# A nanobody against ribosomal silencing factor RsfS

The target is the bacterial ribosomal silencing factor RsfS: MDSRQATFAAANAAEAKKSLSTVVLDVRQVTLIADYFVIAGGDSTNQVRAIVDSVDEALSKLGYRQRSIEGKADGRWVLLDYGDIIVHVLHEKERNFYKLEQFWNNGLIVPKVEWERSE

The starting nanobody, numbered sequentially along its chain, is: QVQLQESGGGLVQPGGSLRLSCAASGFHILLYPMSWVRQAPGEGREWVSRIVPILGPTYYADSVKGRFTIARDNVKNTLYLLMDSLKSDDTAVYYCARERSGPDDVDGFDYWGQGTQVTVSS

Structure prediction before any mutation:
Amino acid sequence: MDSRQATFAAANAAEAKKSLSTVVLDVRQVTLIADYFVIAGGDSTNQVRAIVDSVDEALSKLGYRQRSIEGKADGRWVLLDYGDIIVHVLHEKERNFYKLEQFWNNGLIVPKVEWERSE
Amino acid sequence: QVQLQESGGGLVQPGGSLRLSCAASGFHILLYPMSWVRQAPGEGREWVSRIVPILGPTYYADSVKGRFTIARDNVKNTLYLLMDSLKSDDTAVYYCARERSGPDDVDGFDYWGQGTQVTVSS
């Protein structure tokens, strides 16, 4: 499976659970640890966990296995490591505290029109 | 297993420079908020600097702004603190620490290094 298409599946899975703001970053030119980051957000720890489960289900169906998962019990900042794809699911409080969106170069962001489900 | 190991401390004259390193293992430093925290003799811990994951911002305590720079090398999985224009008030043990908690617990560091001594004296 192409990591770009699997990343899009993860982003759509987060959207299916009403992620507050879903962002896909193409990080291939910035780091060697992954090809893509997906950043999603929930307004409660339960929503964060629901997004995590939805993403994991979608990627599992595409043959991706979790290399690690961190933070799921707390539901504040959950990191899902799939190797080429790293998924971050944050409670809105953590997202606002760290001000993540203010600092991403627009050239790294994959526009939503490119990853929204088209089929 | 998560481990953090600081190095690069030492004795330096006022106005001098040092580079501290924090080698991380068991996780990728790009993916976690990382901080430098210092403790002077007989004092509590003082947060110094933070680098936020996901290509996010850097933050500094007012006492070090313009003089200290936090950086990371993702290939070596190493966090740095570049210290310039050092003053006697900067004398402390410097720790690197990994953060996990958000706004409700901004002091929530789940892993610490052993510390490295920085001494600024003439």

Every structure and every verdict on binding here comes from a computed prediction, not from a measurement.

## CDR2 and the neighbouring loops

The first candidate carries P53F+G102H. In the starting binder, Pro53 of CDR2 rests against target Trp77, while Gly102 of CDR3 only grazes target Glu94, Phe97 and Tyr98. Basically, the pair pushes predicted binding sharply upward.

Phe53 keeps the contact with target Trp77 and adds Ile39 and Leu100, and His102 lies against target Glu94 and Phe97. Nearby, binder Ile54 trades target Ile39 and His88 for Val27, and binder Leu55 moves from target Val30 to Leu25. Both larger side chains plausibly fill space that was left open, though their contributions cannot be separated. This candidate becomes the working design.

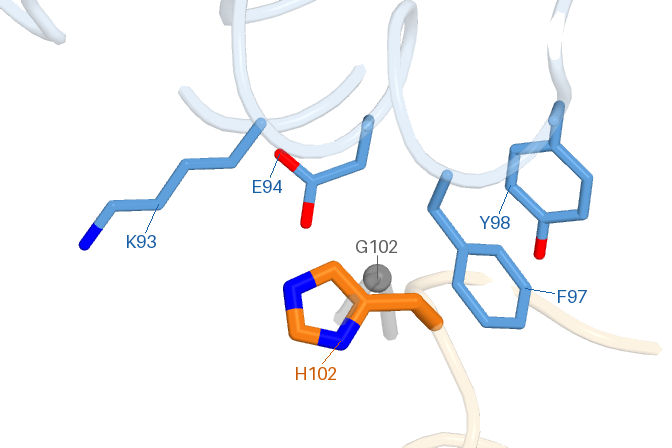
G102H, with the old residue in gray, the new side chain in orange, and target Lys93, Glu94, Phe97 and Tyr98 in blue. Throughout, dashed lines are the polar contacts of just the one model drawn; the discussion ignores those that don't recur across predictions.

Y59D replaces a CDR2 tyrosine that hydrogen-bonds to the backbone of target Tyr98 and leans on Lys99. Predicted affinity for the variant stays about the same. Asp59 forms a salt bridge with target Lys99, and binder His102 gains a hydrogen bond to target Glu94. The new polar contacts may offset the loss of the ring. The working design keeps Tyr59.

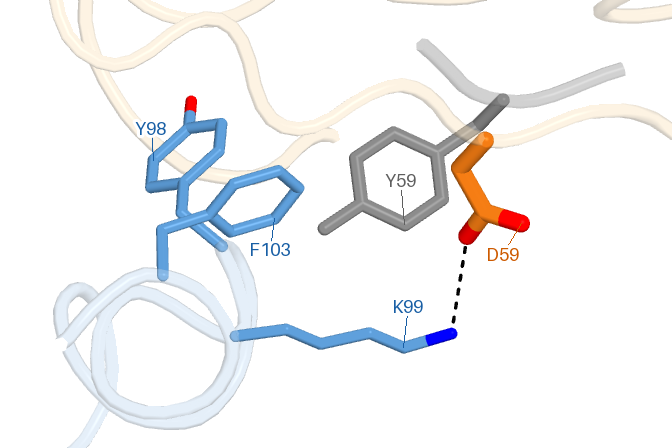
Y59D beside target Tyr98, Lys99 and Phe103.

G56M adds a side chain at a CDR2 glycine that has no stable contact with RsfS. Modelled engagement of the target wanes. Met56 reaches target Leu100 and Phe103, and binder Phe53 gains target His88, but binder Leu55 loses target Leu25. The loop may need glycine's small size or backbone freedom more than it needs added hydrophobic contact.

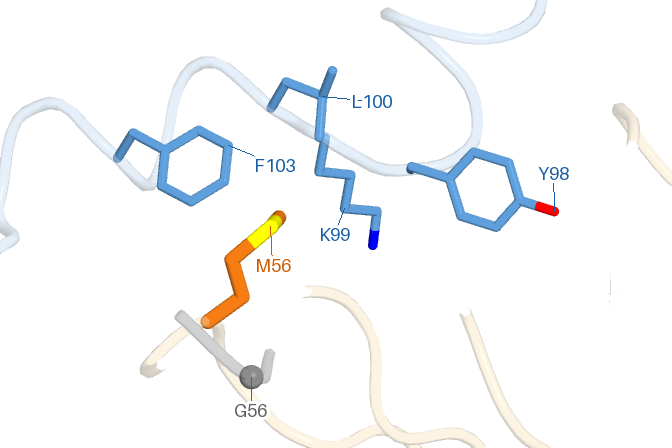
G56M with target Tyr98, Lys99, Leu100 and Phe103.

P33Q+F53I alters Pro33 of CDR1, which touches target Trp77 and Tyr98, and Phe53, which sits among target Ile39, Trp77 and Leu100. Together, the mutations drive predicted binding steeply downward. The binder can no longer be placed reliably, so no new contacts can be described. A polar glutamine and a branched isoleucine may suit this aromatic patch poorly compared with the rings they replace, but either could be responsible.

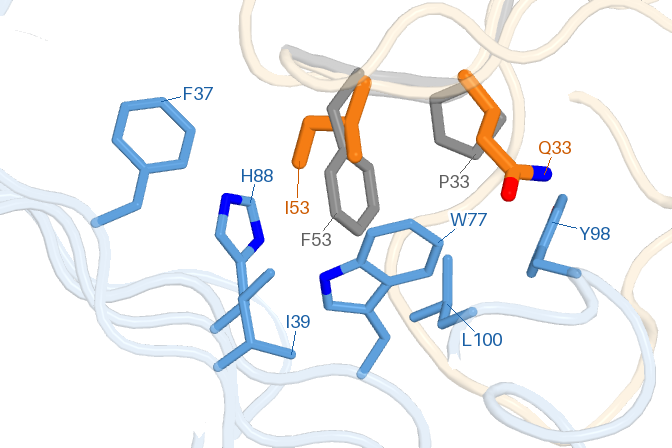
P33Q+F53I laid onto the earlier design's pose, with target Ile39, Trp77, Tyr98 and Leu100.

## Around target Glu70, Phe97 and Tyr98

Y32N+Y59V removes a pair of tyrosines. Binder Tyr32, in CDR1, hydrogen-bonds to target Glu70 and touches Leu79, while binder Tyr59 meets the target's Tyr98 backbone and Lys99. Predicted affinity goes down. Neither Asn32 nor Val59 holds a lasting contact, probably because both are too short to reach. A salt bridge that appears between binder Arg98 and target Glu70 does not seem to make up the difference.

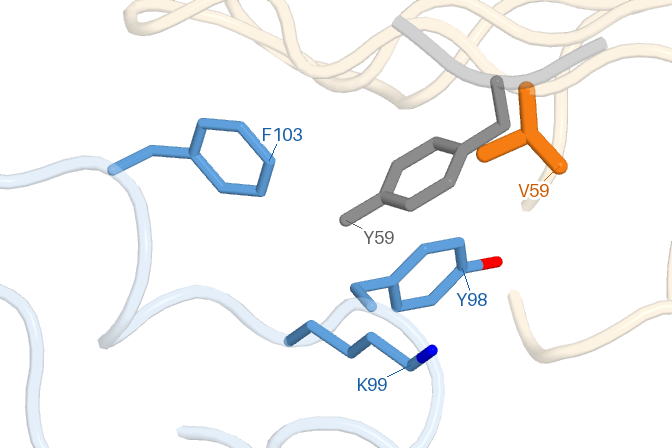
Y59V near target Tyr98, Lys99 and Phe103.

R50L changes a CDR2 arginine that lies along target Phe97 and Tyr98. Computed engagement of the target weakens. Leu50 retains Tyr98 but no longer reaches Phe97. Arginine's long chain and flat, charged tip can both lie against aromatic rings, so reach may matter more here than hydrophobicity.

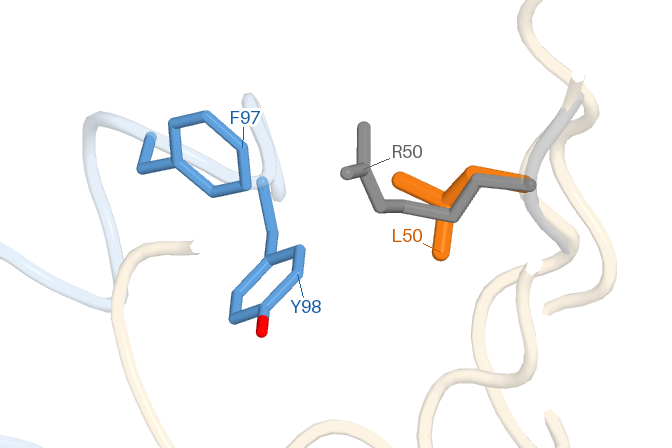
R50L against target Phe97 and Tyr98.

In H28F+R100K, the CDR1 histidine being replaced touches target Ile33, and the CDR3 arginine hydrogen-bonds to the backbone of target Trp77. The combination pushes expected binding downward. Phe28 still touches Ile33, whereas Lys100 finds no regular partner, and gains elsewhere, such as binder Leu55 against target Trp104, do not compensate. Lysine keeps the charge but lacks arginine's hydrogen-bonding geometry, a possible cause that this double mutation does not isolate.

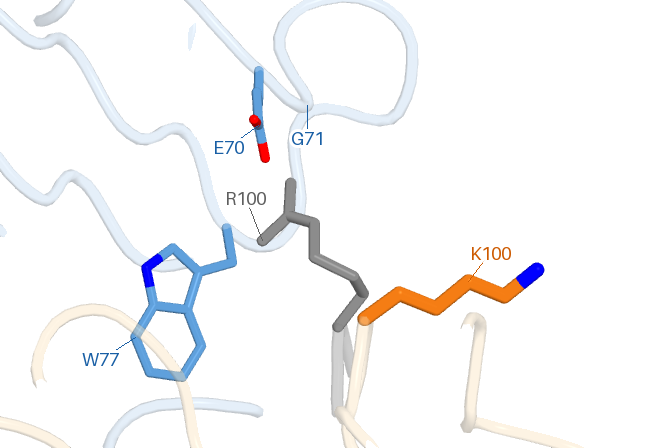
R100K with target Glu70, Gly71 and Trp77.

## The hydrophobic surface from target Leu25 to Ile39

L30Y puts an aromatic ring in CDR1, where leucine contacts Thr31 and Ile33 on a target loop. Predicted affinity for this variant falls. Tyr30 keeps target Ile33 and exchanges Thr31 for Phe37, while neighbouring binder Leu31 loses its own contact with Ile33. The bulkier ring seems to disturb an arrangement that the adjacent leucines share comfortably.

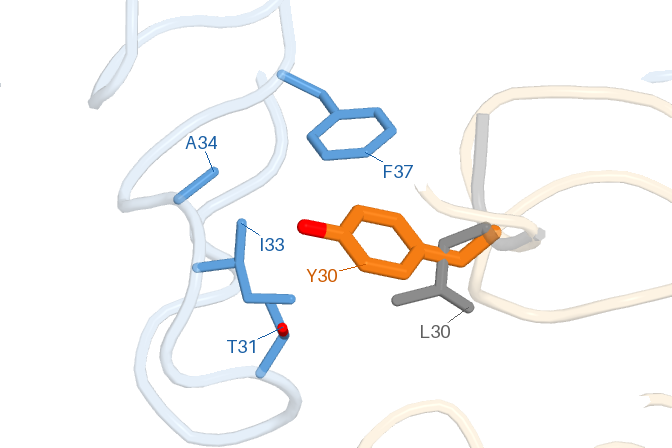
L30Y among target Thr31, Ile33, Ala34 and Phe37.

F53P+L55G restores the original proline in place of the ring that touches target Ile39, Trp77 and Leu100, and strips away the leucine that meets target Leu25. Modelled engagement drops sharply, and no trustworthy bound arrangement emerges. Loss of hydrophobic bulk from CDR2 is a likely cause. The starting design does dock with Pro53, however, so proline alone may not explain the result.

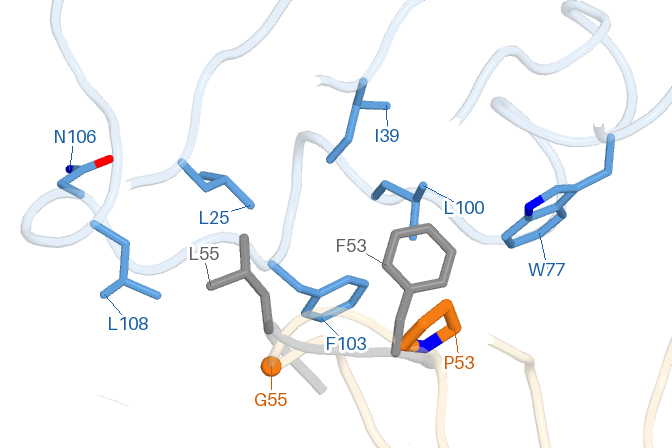
F53P+L55G with target Leu25, Ile39, Trp77, Leu100 and Phe103.

Y32H+L55G again removes the leucine beside target Leu25, this time along with the tyrosine that contacts target Glu70 and Leu79. These mutations move predicted binding downward. His32 stays against Leu79 without the hydrogen bond to Glu70, which pairs with binder Arg98 instead, and Gly55 merely brushes target Phe103. Both losses may count. With Phe53 present, a Gly55 binder can still be placed on the target, which points to the importance of that ring.

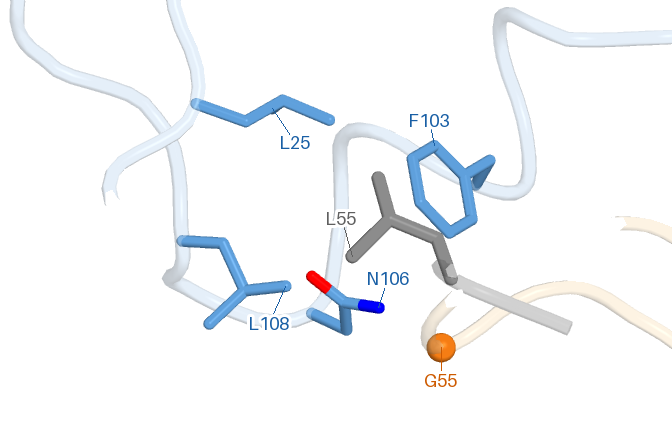
L55G near target Leu25, Phe103, Asn106 and Leu108.

## CDR3 and the surface around target Trp77

R50V+R100F exchanges arginines for hydrophobic residues. Binder Arg50 covers target Phe97 and Tyr98, and binder Arg100 bonds to the backbone of target Trp77. Predicted affinity declines. Phe100 settles against target Glu70, Trp77 and Leu79, but Val50 keeps only Tyr98. Binder Trp47 picks up target Phe97, while binder Pro33 loses target Tyr98. The added packing apparently fails to repay what is lost, and since shortening residue 50 is already unfavourable in R50L, the effect of Phe100 itself remains open.

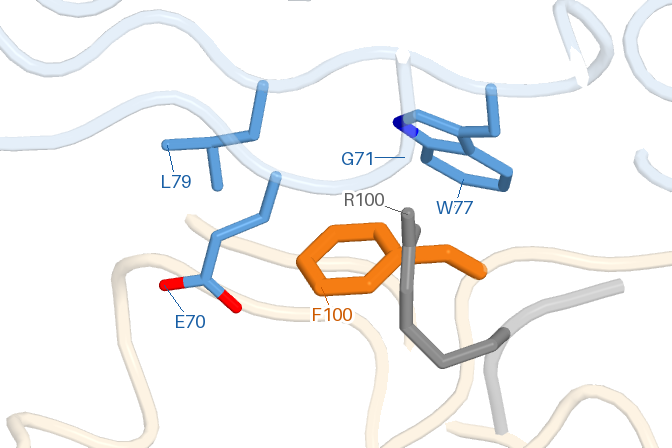
R100F beside target Glu70, Gly71, Trp77 and Leu79.

P103W places a large indole in CDR3, where proline rests on target Phe97. Predicted engagement of the target intensifies. Trp103 occupies a different patch, formed by target Arg76, His91 and Lys93. Binder Ser101 gains a hydrogen bond to target Glu94, and binder Leu55 gains contact with target Ile39 and a backbone hydrogen bond to Asn106.

An electron-rich indole suits basic side chains and histidine rings, and removing proline may also let the loop settle differently. P103W joins P53F and G102H in the working design.

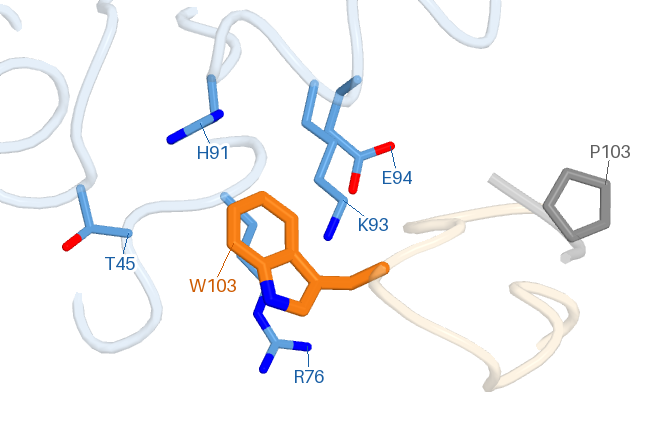
P103W, with the old binder laid onto the new pose, among target Thr45, Arg76, His91, Lys93 and Glu94.

## The target's strands and the Tyr98–Phe103 stretch

V52G+F53P alters adjacent CDR2 residues. Val52 touches target Tyr98, and Phe53 now contacts target Ile39, Trp77, His88 and Leu100. In essence, the pair sends computed binding far downward, leaving the binder without a dependable position. As in F53P+L55G, removing the phenyl ring together with a nearby aliphatic side chain probably hollows out the hydrophobic centre of the interface.

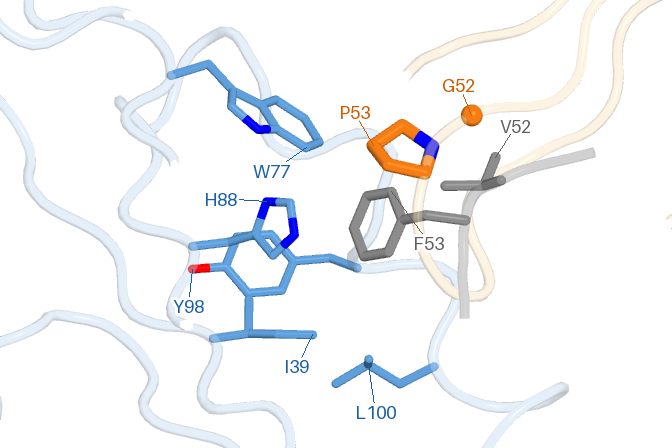
V52G+F53P with target Ile39, Trp77, His88, Tyr98 and Leu100.

Y32H+R100Q changes the binder's partners for target Glu70. Tyr32 hydrogen-bonds to it and touches target Leu79, while Arg100 now forms a salt bridge with it and also bonds to the target's Trp77 backbone. Expected affinity goes down.

His32 only skims Glu70 and Leu79, and Gln100 has no stable contact. Binder Arg98 pairs with Glu70, but binder Asp104 loses its salt bridge to target Lys93, and binder Leu55 loses target Ile39 and Asn106. The polar network around Glu70 may help hold distant parts of the binder in register.

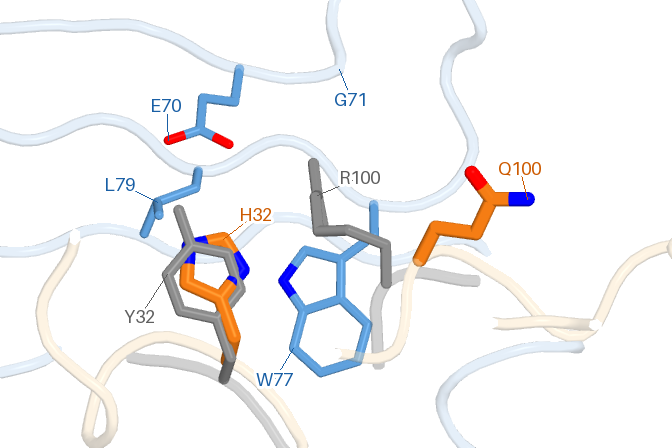
Y32H+R100Q around target Glu70, Gly71, Trp77 and Leu79.

Y59K replaces the tyrosine that bonds to the backbone of target Tyr98 and now lies against both Lys99 and Phe103. Modelled engagement falls away steeply. With no reliable placement of the binder, contacts cannot explain the loss. Repulsion from target Lys99 is a reasonable inference, since negatively charged aspartate is tolerated at this position in the earlier working design.

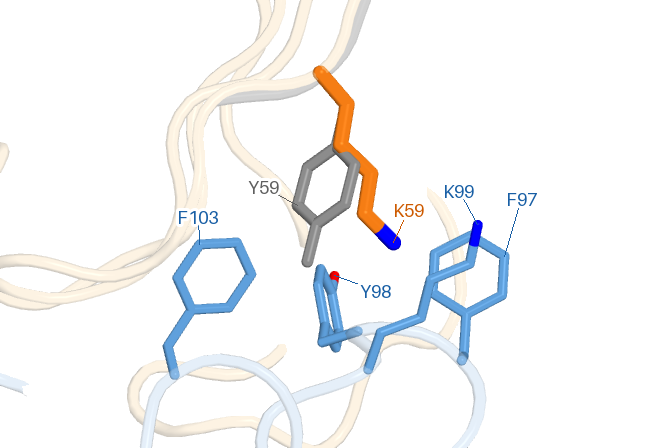
Y59K laid onto the earlier design's pose, with target Phe97, Tyr98, Lys99 and Phe103.

Y59W gives the same position, beside target Tyr98, Lys99 and Phe103, a larger aromatic ring. Basically, this leaves predicted binding about where it is. Trp59 keeps the packing against Lys99 and Phe103 but lacks the bond to the Tyr98 backbone, and binder Leu55 loses target Ile39 and Asn106. Tyrosine's hydrogen bond appears dispensable when the replacement still interacts favourably with Lys99. The working design is unchanged.

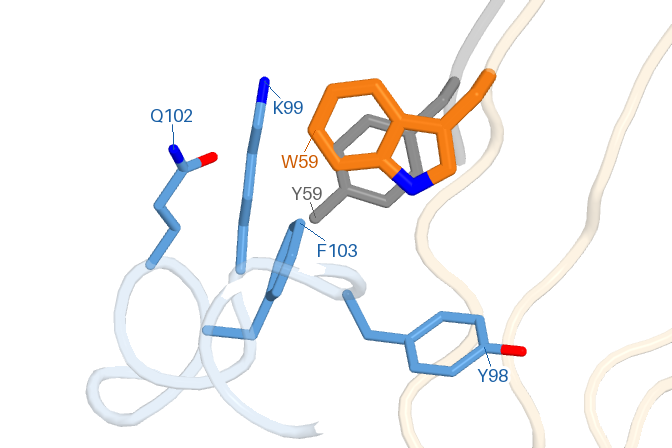
Y59W beside target Tyr98, Lys99, Gln102 and Phe103.

Y32H+F53Q changes the tyrosine that meets target Glu70 and Leu79, and puts an amide where phenylalanine contacts target Ile39, Trp77, His88 and Leu100. Predicted affinity drops by a wide margin, and the binder's position becomes uncertain. Other His32 candidates suffer less, which suggests that polar glutamine in this largely nonpolar site does much of the damage, although it is not tested alone.

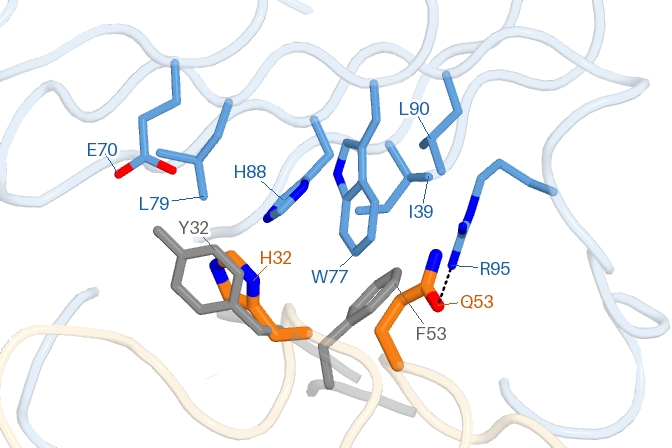
Y32H+F53Q with target Ile39, Glu70, Trp77, Leu79 and His88.

## The interface as a whole

The best design overall carries P53F+G102H+P103W. It is predicted to bind far better than the starting nanobody, with moderate confidence in the modelled interface.

Its sequence is: QVQLQESGGGLVQPGGSLRLSCAASGFHILLYPMSWVRQAPGEGREWVSRIVFILGPTYYADSVKGRFTIARDNVKNTLYLLMDSLKSDDTAVYYCARERSHWDDVDGFDYWGQGTQVTVSS

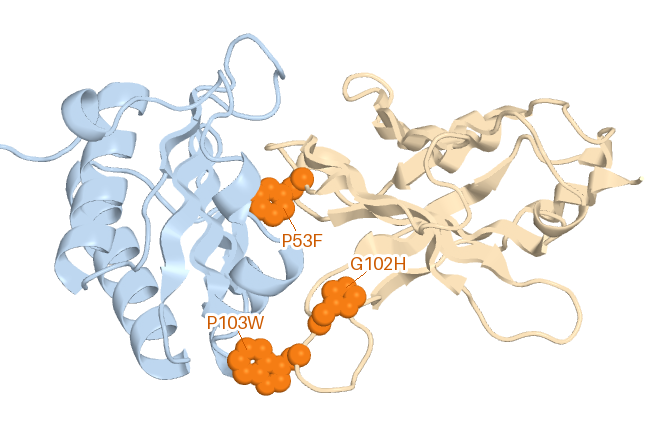
The whole final complex, with the target in pale blue, the binder in pale orange and the side chains of P53F+G102H+P103W as orange spheres.

The predictions favour a binder with an aromatic ring at position 53, set among target Ile39, Trp77, His88 and Leu100. Every candidate that gives it up fares far worse, though each also carries another mutation. Nonpolar binder residues Pro33, Val52, Ile54 and Leu55 surround this ring, and binder Leu30 and Leu31 cover the region of target Ile33. In CDR3, the predictions favour tryptophan at 103 against target Arg76, His91 and Lys93. Binder His102 lies by target Glu94, Phe97 and Tyr98, but its separate value is unknown.

Among the polar residues, the preferred binder keeps Tyr32 and Arg100 for target Glu70, and the long Arg50 across target Phe97 and Tyr98. Binder position 59 accepts tyrosine, tryptophan or aspartate beside target Lys99.

The predictions argue against lysine at 59, methionine in place of Gly56, tyrosine at 30 and a shorter aliphatic residue at 50. They also disfavour combinations that strip hydrophobic side chains from CDR2 or replace binder Tyr32 or Arg100.